A nanobody against a helical face of a Nocardioides protein

The target was an unannotated protein from Nocardioides psychrotolerans, or possibly one domain of it. Its site was largely helical, with small and hydrophobic side chains lying among charged ones. The structures and outcomes described here were computed, and none was measured.

Target sequence: MRFVIFVIDSDTNTGGPGEMAAIDAFNDKLRANGHWVMAFGMQKPGADSIQSPDEFYSGQWIIEAEDLDTAQALAAEGSKACNRRVELRAFL

Starting nanobody: QVQLQESGGGLVQAGGSLRLSCAVSGILVSENYMYWYRQAPGKQRELVAIIFDDGETLYADSAKGRFTISRDNTKNTVYLQMDNLKPEDTAVYYCNALIGPKMYWGQGTQVTVSS

Predicted structure:
Amino acid sequence: MRFVIFVIDSDTNTGGPGEMAAIDAFNDKLRANGHWVMAFGMQKPGADSIQSPDEFYSGQWIIEAEDLDTAQALAAEGSKACNRRVELRAFL
Amino acid sequence: QVQLQESGGGLVQAGGSLRLSCAVSGILVSENYMYWYRQAPGKQRELVAIIFDDGETLYADSAKGRFTISRDNTKNTVYLQMDNLKPEDTAVYYCNALIGPKMYWGQGTQVTVSS
């Protein structure tokens, strides 16, 4: 099954020291265990955005997981790695 | 052979507390990510709490501020302290580990919160 882990951000940066190394380690684990599909960052919404929300998506992982239980565990790991809240959504 | 055994469930009145235990063998709780899940009647199983190998913890919103995951590395045991329990916390609680691509589950322990 495929899922999206959305990274939730705000103007208050919650990233910590060593988050890039933690994100790299999480990505390596996803690849090693067959969960990796893709991941990318996104720019903060700019002045050209239709809406200017207090919170915004700053990136995402697309993962392959056997079930929702596995996807929830991986989402928690992603949240720790980037020190940000995440939202898990299943593909249709 | 990874084995997980939950205990400490039971019947408790709303506002009460319970402490769940998960005895682990085959892996070290100090070197692995350990999880608590729960499944209420007619609902999907949901992640409640995680303790990482470095001792950091994360909680589902439903558990935050009321539940505390912890471990005792000498006893190779994971705990879930549940405070201010509500009827909606009624569920079977599962201890779990994700080792490589495989999830390992305990048999679960029933928690029933009466109003």

Residues are numbered sequentially along each chain, without an antibody numbering scheme. The nanobody lay along the target's helix from Leu68 to Lys80, with its framework at the Asp69 end and CDR2 at the other. Each mutant was compared with the parent sequence, meaning the best design up to that point.

The mutant L98I/G100S, in CDR3, was a much poorer predicted binder. Leu98 had rested against the target's Leu74, while Gly100 had only grazed its Asn33. Branching nearer the backbone or loss of glycine's flexibility might have disturbed the loop, but no reliable complex emerged to distinguish them.

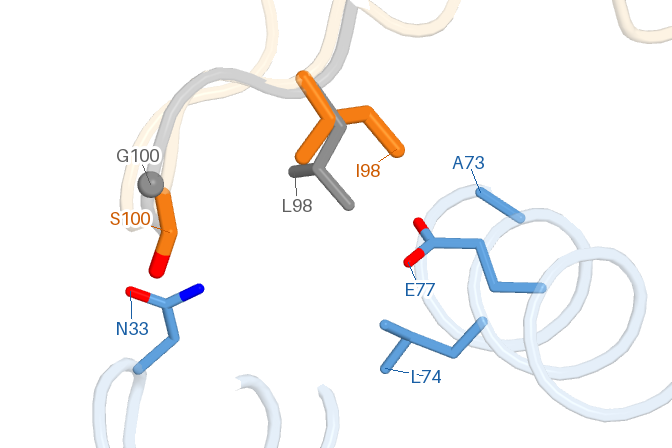
L98I and G100S near the target's Asn33, Ala73, Leu74 and Glu77, with old side chains gray, new ones orange and target residues blue. Only one of the repeated predictions is pictured each time, with dashes for its possible hydrogen bonds; some don't hold up in repeat predictions, and the text doesn't count them.

With F52Y and D54E in CDR2, predicted affinity was far lower. Phe52 had lain against the target's Glu77 and Lys80, and Asp54 had formed a salt bridge with that lysine. Although the ring and the charge were both preserved, the mutant could not be placed with confidence.

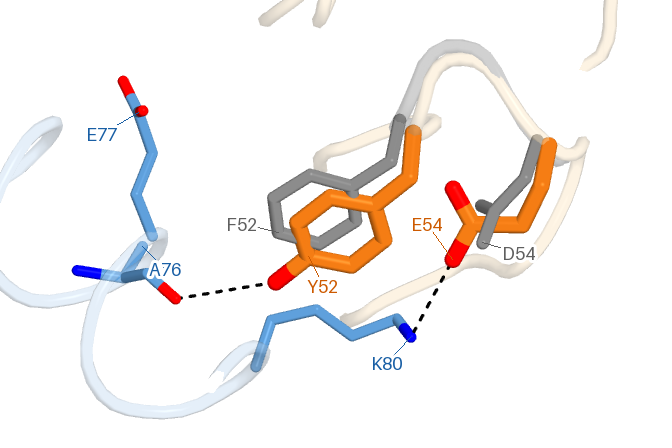
F52Y and D54E beside the target's Ala76, Glu77 and Lys80.

Y33V with G100A was predicted to bind much more weakly, and its orientation was uncertain. The CDR1 residue Tyr33 had covered the target's Glu77, which a short valine might not reach. The methyl group added at binder position 100 could also have been responsible.

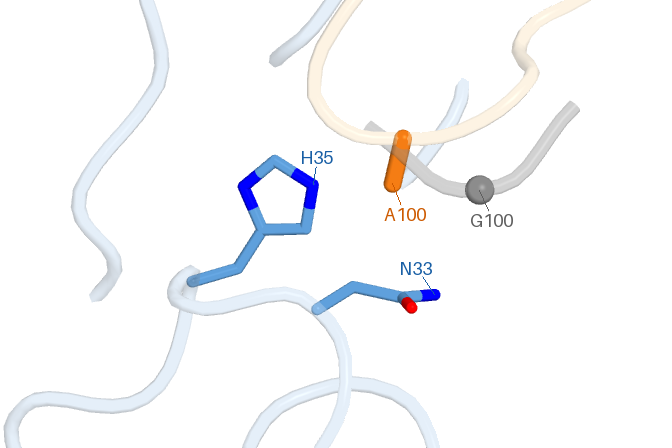
G100A near the target's Asn33 and His35.

Y33R with G100L gave a far poorer predicted binder. Arginine might in principle have paired with the target's Glu77 in place of the tyrosine contact, but no dependable arrangement was found. Any benefit could have been masked by the bulky leucine replacing glycine.

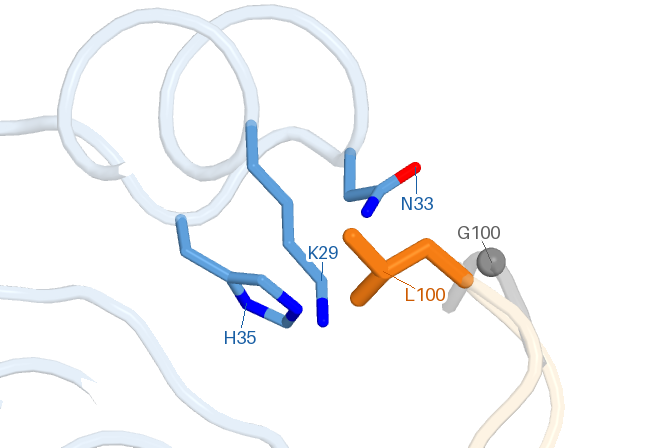
G100L near the target's Lys29, Asn33 and His35.

The combination of E56D in CDR2 and P101D in CDR3 raised predicted affinity. Glu56 had both leaned on the target's Lys80 and paired with its charge, and the shorter Asp56 kept just the salt bridge. Asp101, like the proline, merely brushed the target's Asn33 and His35. Elsewhere, framework Arg45 gained a backbone hydrogen bond with the target's Gln72. Neither replacement could be credited separately, and both entered the parent sequence.

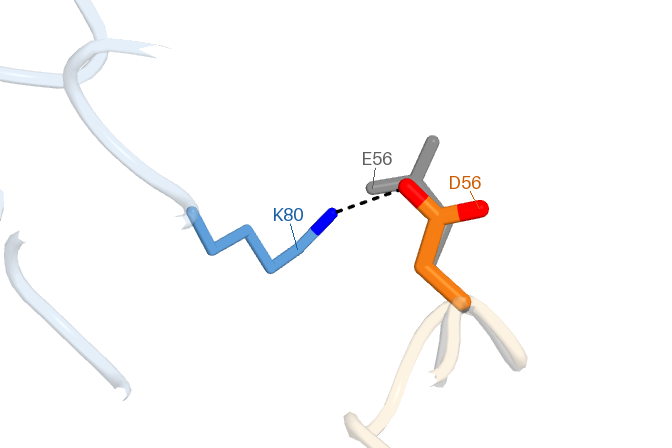
E56D beside the target's Lys80.

F52I alone made the nanobody a much poorer predicted binder, with no well-defined complex. Isoleucine is hydrophobic but lacks a flat face, suggesting that the ring mattered for covering the aliphatic stems of the target's Glu77 and Lys80.

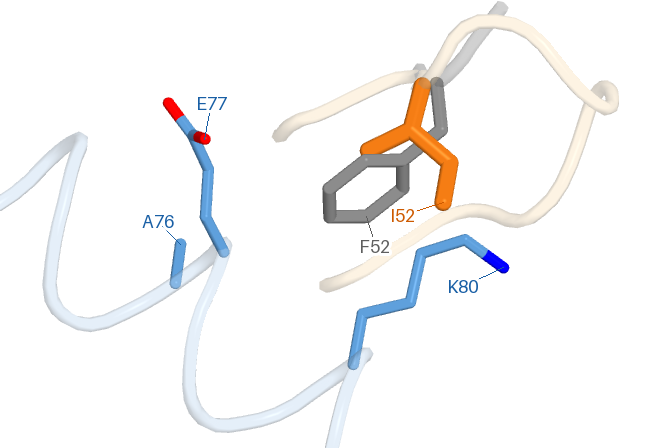
F52I beside the target's Ala76, Glu77 and Lys80.

Predicted affinity fell steeply with Y35S and D54P. Tyr35 in CDR1 had contacted the target's Ala73 and hydrogen-bonded to Glu77. Serine offered much less reach, while proline removed a charge partner of the target's Lys80 and constrained the CDR2 backbone. Either change might explain why the placement became unreliable.

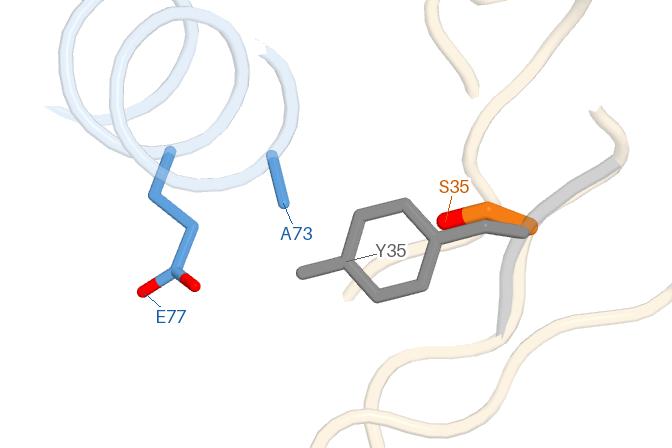
Y35S near the target's Ala73 and Glu77.

The CDR2 mutant F52A/L58F was predicted to bind far more weakly. Alanine removed the ring over the target's Glu77 and Lys80, and phenylalanine added bulk where Leu58 had met its Ser79 and Lys80. No trustworthy complex resulted, so the new ring evidently did not make up for the old one.

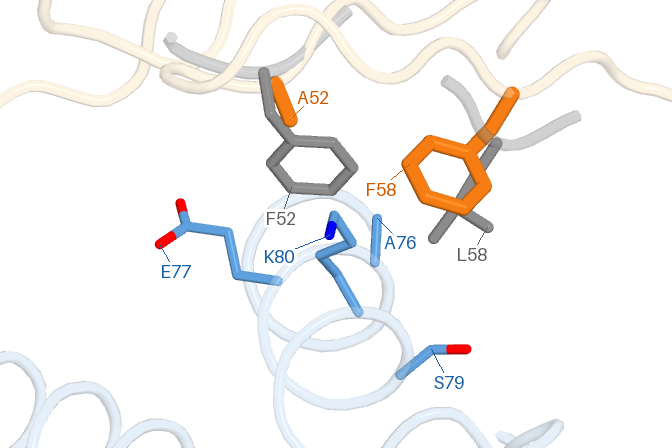
F52A and L58F beside the target's Ala76, Glu77, Ser79 and Lys80.

For F52L with G100D, predicted affinity was much lower and the binding mode unresolved. Leucine, like isoleucine, may have been a poor substitute for the ring against the target's Glu77 and Lys80. However, a charge had also been introduced into CDR3, near the target's Asn33 and His35.

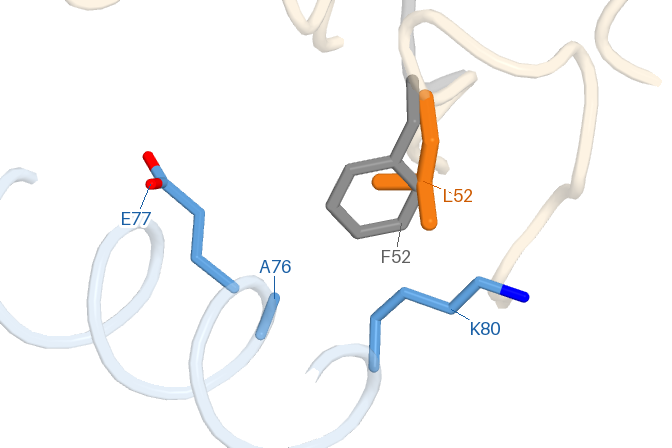
F52L beside the target's Ala76, Glu77 and Lys80.

D54E with M103Q produced a much poorer predicted binder that lacked a convincing fit. Met103 in CDR3 had lain against the target's Asp69 and Thr70, and glutamine made that side chain more polar. The longer acid at binder position 54 might also have been badly spaced for the target's Lys80.

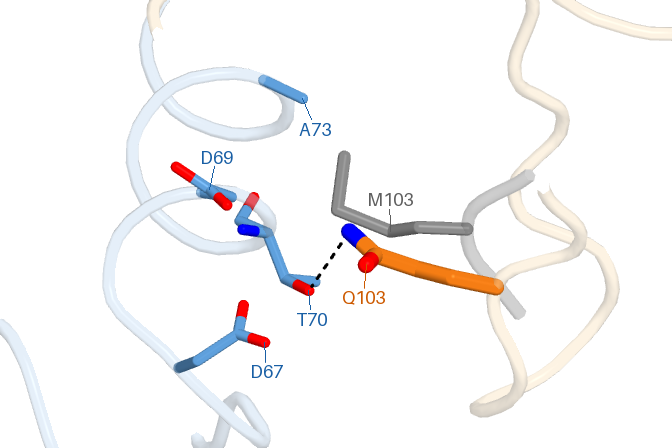
M103Q near the target's Asp67, Asp69, Thr70 and Ala73.

The mutant Y35F/G100D was predicted to bind much more weakly. Phenylalanine kept the ring that had met the target's Ala73 but lacked the hydroxyl for Glu77. With no reliable structure, and with G100D already present in another weak predicted binder, the loss could not be assigned to that hydroxyl.

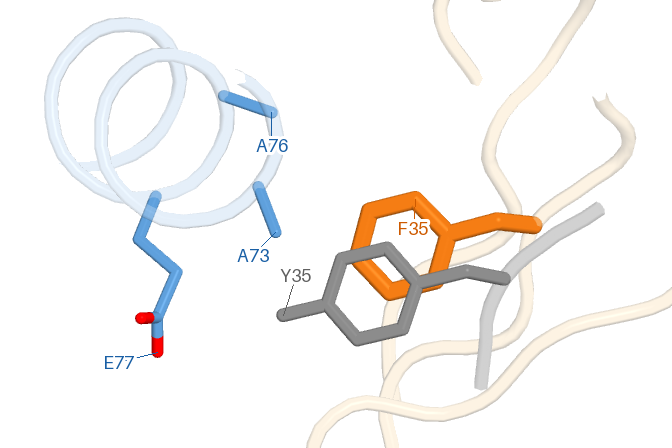
Y35F near the target's Ala73, Ala76 and Glu77.

The single replacement I50K in CDR2 lowered predicted affinity greatly and left the docking uncertain. Ile50 had sat against the target's Ala76. A methyl group offers nothing to compensate a buried charge, so lysine was probably ill suited despite the target's Glu77 being close by.

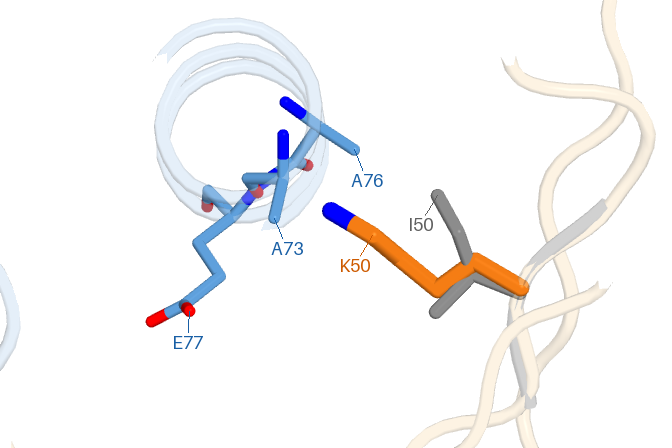
I50K near the target's Ala73, Ala76 and Glu77.

F52Y with L58M was a poorer predicted binder. Tyr52 stayed against the target's Lys80 but left Glu77, while Met58 lost the leucine's contact with Lys80 and scarcely reached Ser79. Binder Tyr35 exchanged its hydrogen bond to Glu77 for one to the backbone of Ala73, and framework Tyr37 and Arg45 lost contacts with the target's Gln72. In CDR3, Leu98 gained contact with the target's Ala73 and Gly100 a backbone hydrogen bond with its Asn33, apparently too little to compensate.

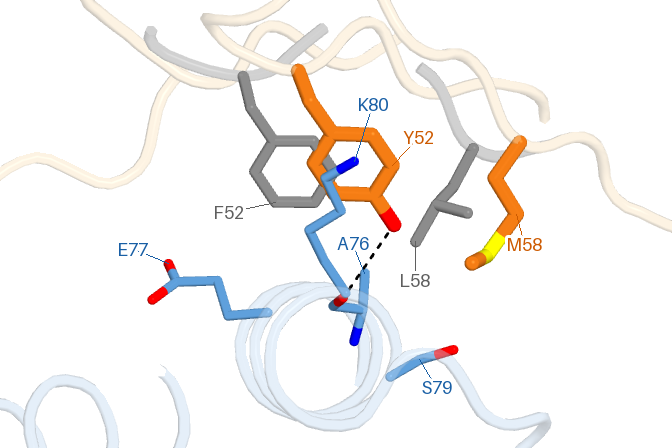
F52Y and L58M beside the target's Ala76, Glu77, Ser79 and Lys80.

With M103E alone, predicted affinity was far lower, and no credible complex formed. A carboxylate took the place of the nonpolar side chain against the target's Asp69 and Thr70. Loss of packing would fit both this result and the glutamine mutant, and repulsion from Asp69 may have added to it here.

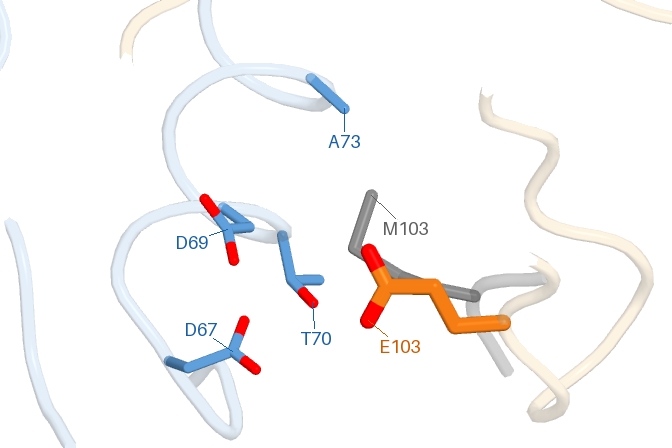
M103E near the target's Asp67, Asp69, Thr70 and Ala73.

The L98Y mutant was predicted to bind more tightly. Leucine had by then been contacting the target's Thr70 and Leu74, whereas tyrosine lay over Ala73 and Leu74, a nonpolar patch plausibly suited to a broad ring. Binder Asp101 now settled against the target's Asn33 and His35 and hydrogen-bonded to the histidine. These gains seemed to outweigh the loss of binder Tyr35's hydrogen bond to Glu77 and Tyr37's contact with Gln72. L98Y joined the parent sequence.

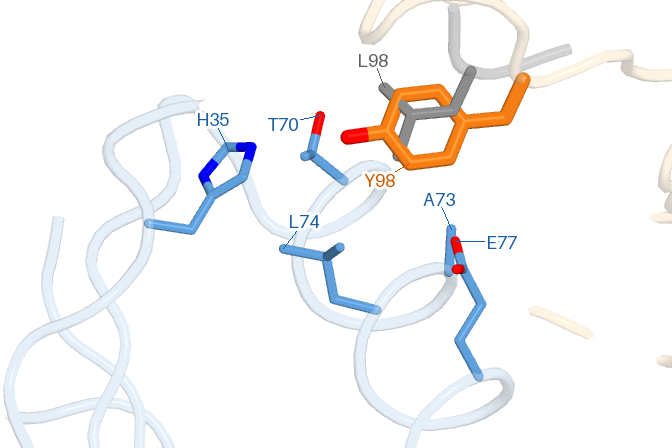
L98Y among the target's His35, Thr70, Ala73, Leu74 and Glu77.

Y35H together with L58Q gave a better predicted binder. The nanobody's new His35 only skimmed the target's Ala73, where tyrosine had packed. Gln58 exchanged leucine's packing on the target's Ser79 and Lys80 for a hydrogen bond to Ser79. An amide suits a serine partner and may explain the gain, although the replacements were not tested apart. Both were carried forward.

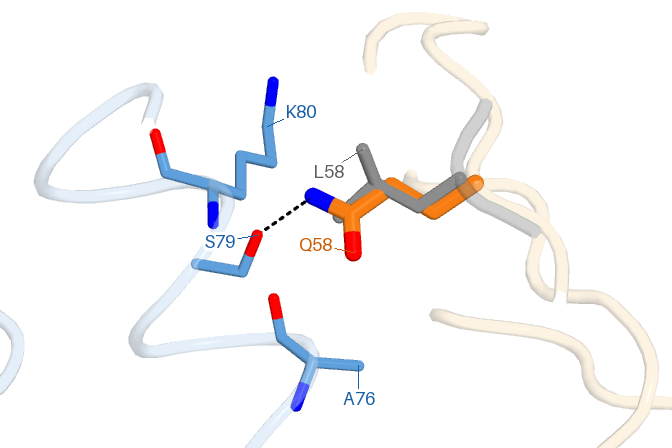
L58Q beside the target's Ala76, Ser79 and Lys80.

With V29I and Y33N in CDR1, predicted affinity was essentially unchanged. Neither valine nor isoleucine at binder position 29 made a lasting contact, and the new asparagine retained little of tyrosine's contact with the target's Glu77. Added packing of Asp56 on the target's Lys80 and Tyr98 on its Thr70 may have offset this. The binder's Tyr33 ring thus appeared dispensable in this background, but the parent sequence was kept.

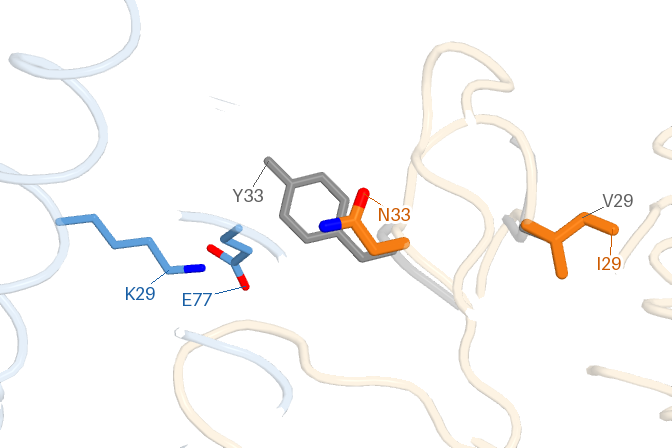
V29I and Y33N, shown with the target's Lys29 and Glu77.

The best design carried Y35H, E56D, L58Q, L98Y and P101D. It was a far better predicted binder than the starting nanobody, and its interface was modelled with confidence.

Final nanobody: QVQLQESGGGLVQAGGSLRLSCAVSGILVSENYMHWYRQAPGKQRELVAIIFDDGDTQYADSAKGRFTISRDNTKNTVYLQMDNLKPEDTAVYYCNAYIGDKMYWGQGTQVTVSS

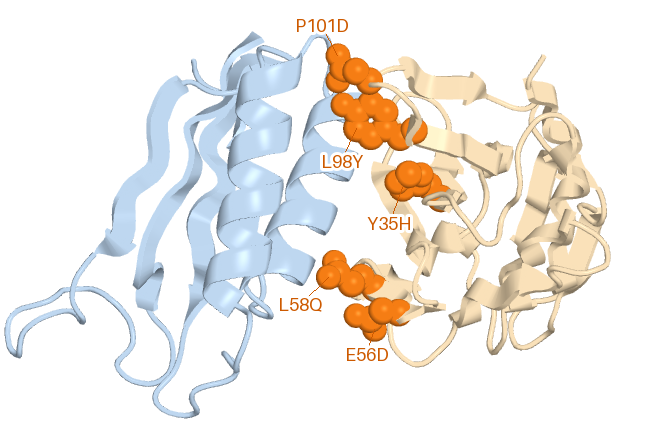
The final complex, with the target pale blue, the binder pale orange and side chains that differ from the start as orange spheres.

The predictions favored nonpolar cover along the target's helix, with polar partners around it. On the binder, this meant isoleucine at 50 against Ala76, phenylalanine at 52 across Ala76, Glu77 and Lys80, and methionine at 103 against Asp69 and Thr70. Tyrosine at 98 covered Ala73 and Leu74 and, in the final complex, hydrogen-bonded to the target's His35. Aspartates at 54 and 56 paired with Lys80, glutamine at 58 bonded to Ser79, and aspartate at 101 engaged the target's His35. The unvaried framework residues Tyr37, Gln44, Arg45, Leu47 and Trp105 held the end of the helix bearing Leu68, Asp69 and Gln72.

The clearest changes to avoid, by these predictions, were loss of the ring at binder position 52, a positive charge at 50 and a negative charge at 103. Keeping Asp54 and Gly100 also appeared prudent, since every mutant that altered either had much lower predicted affinity, though always alongside another replacement.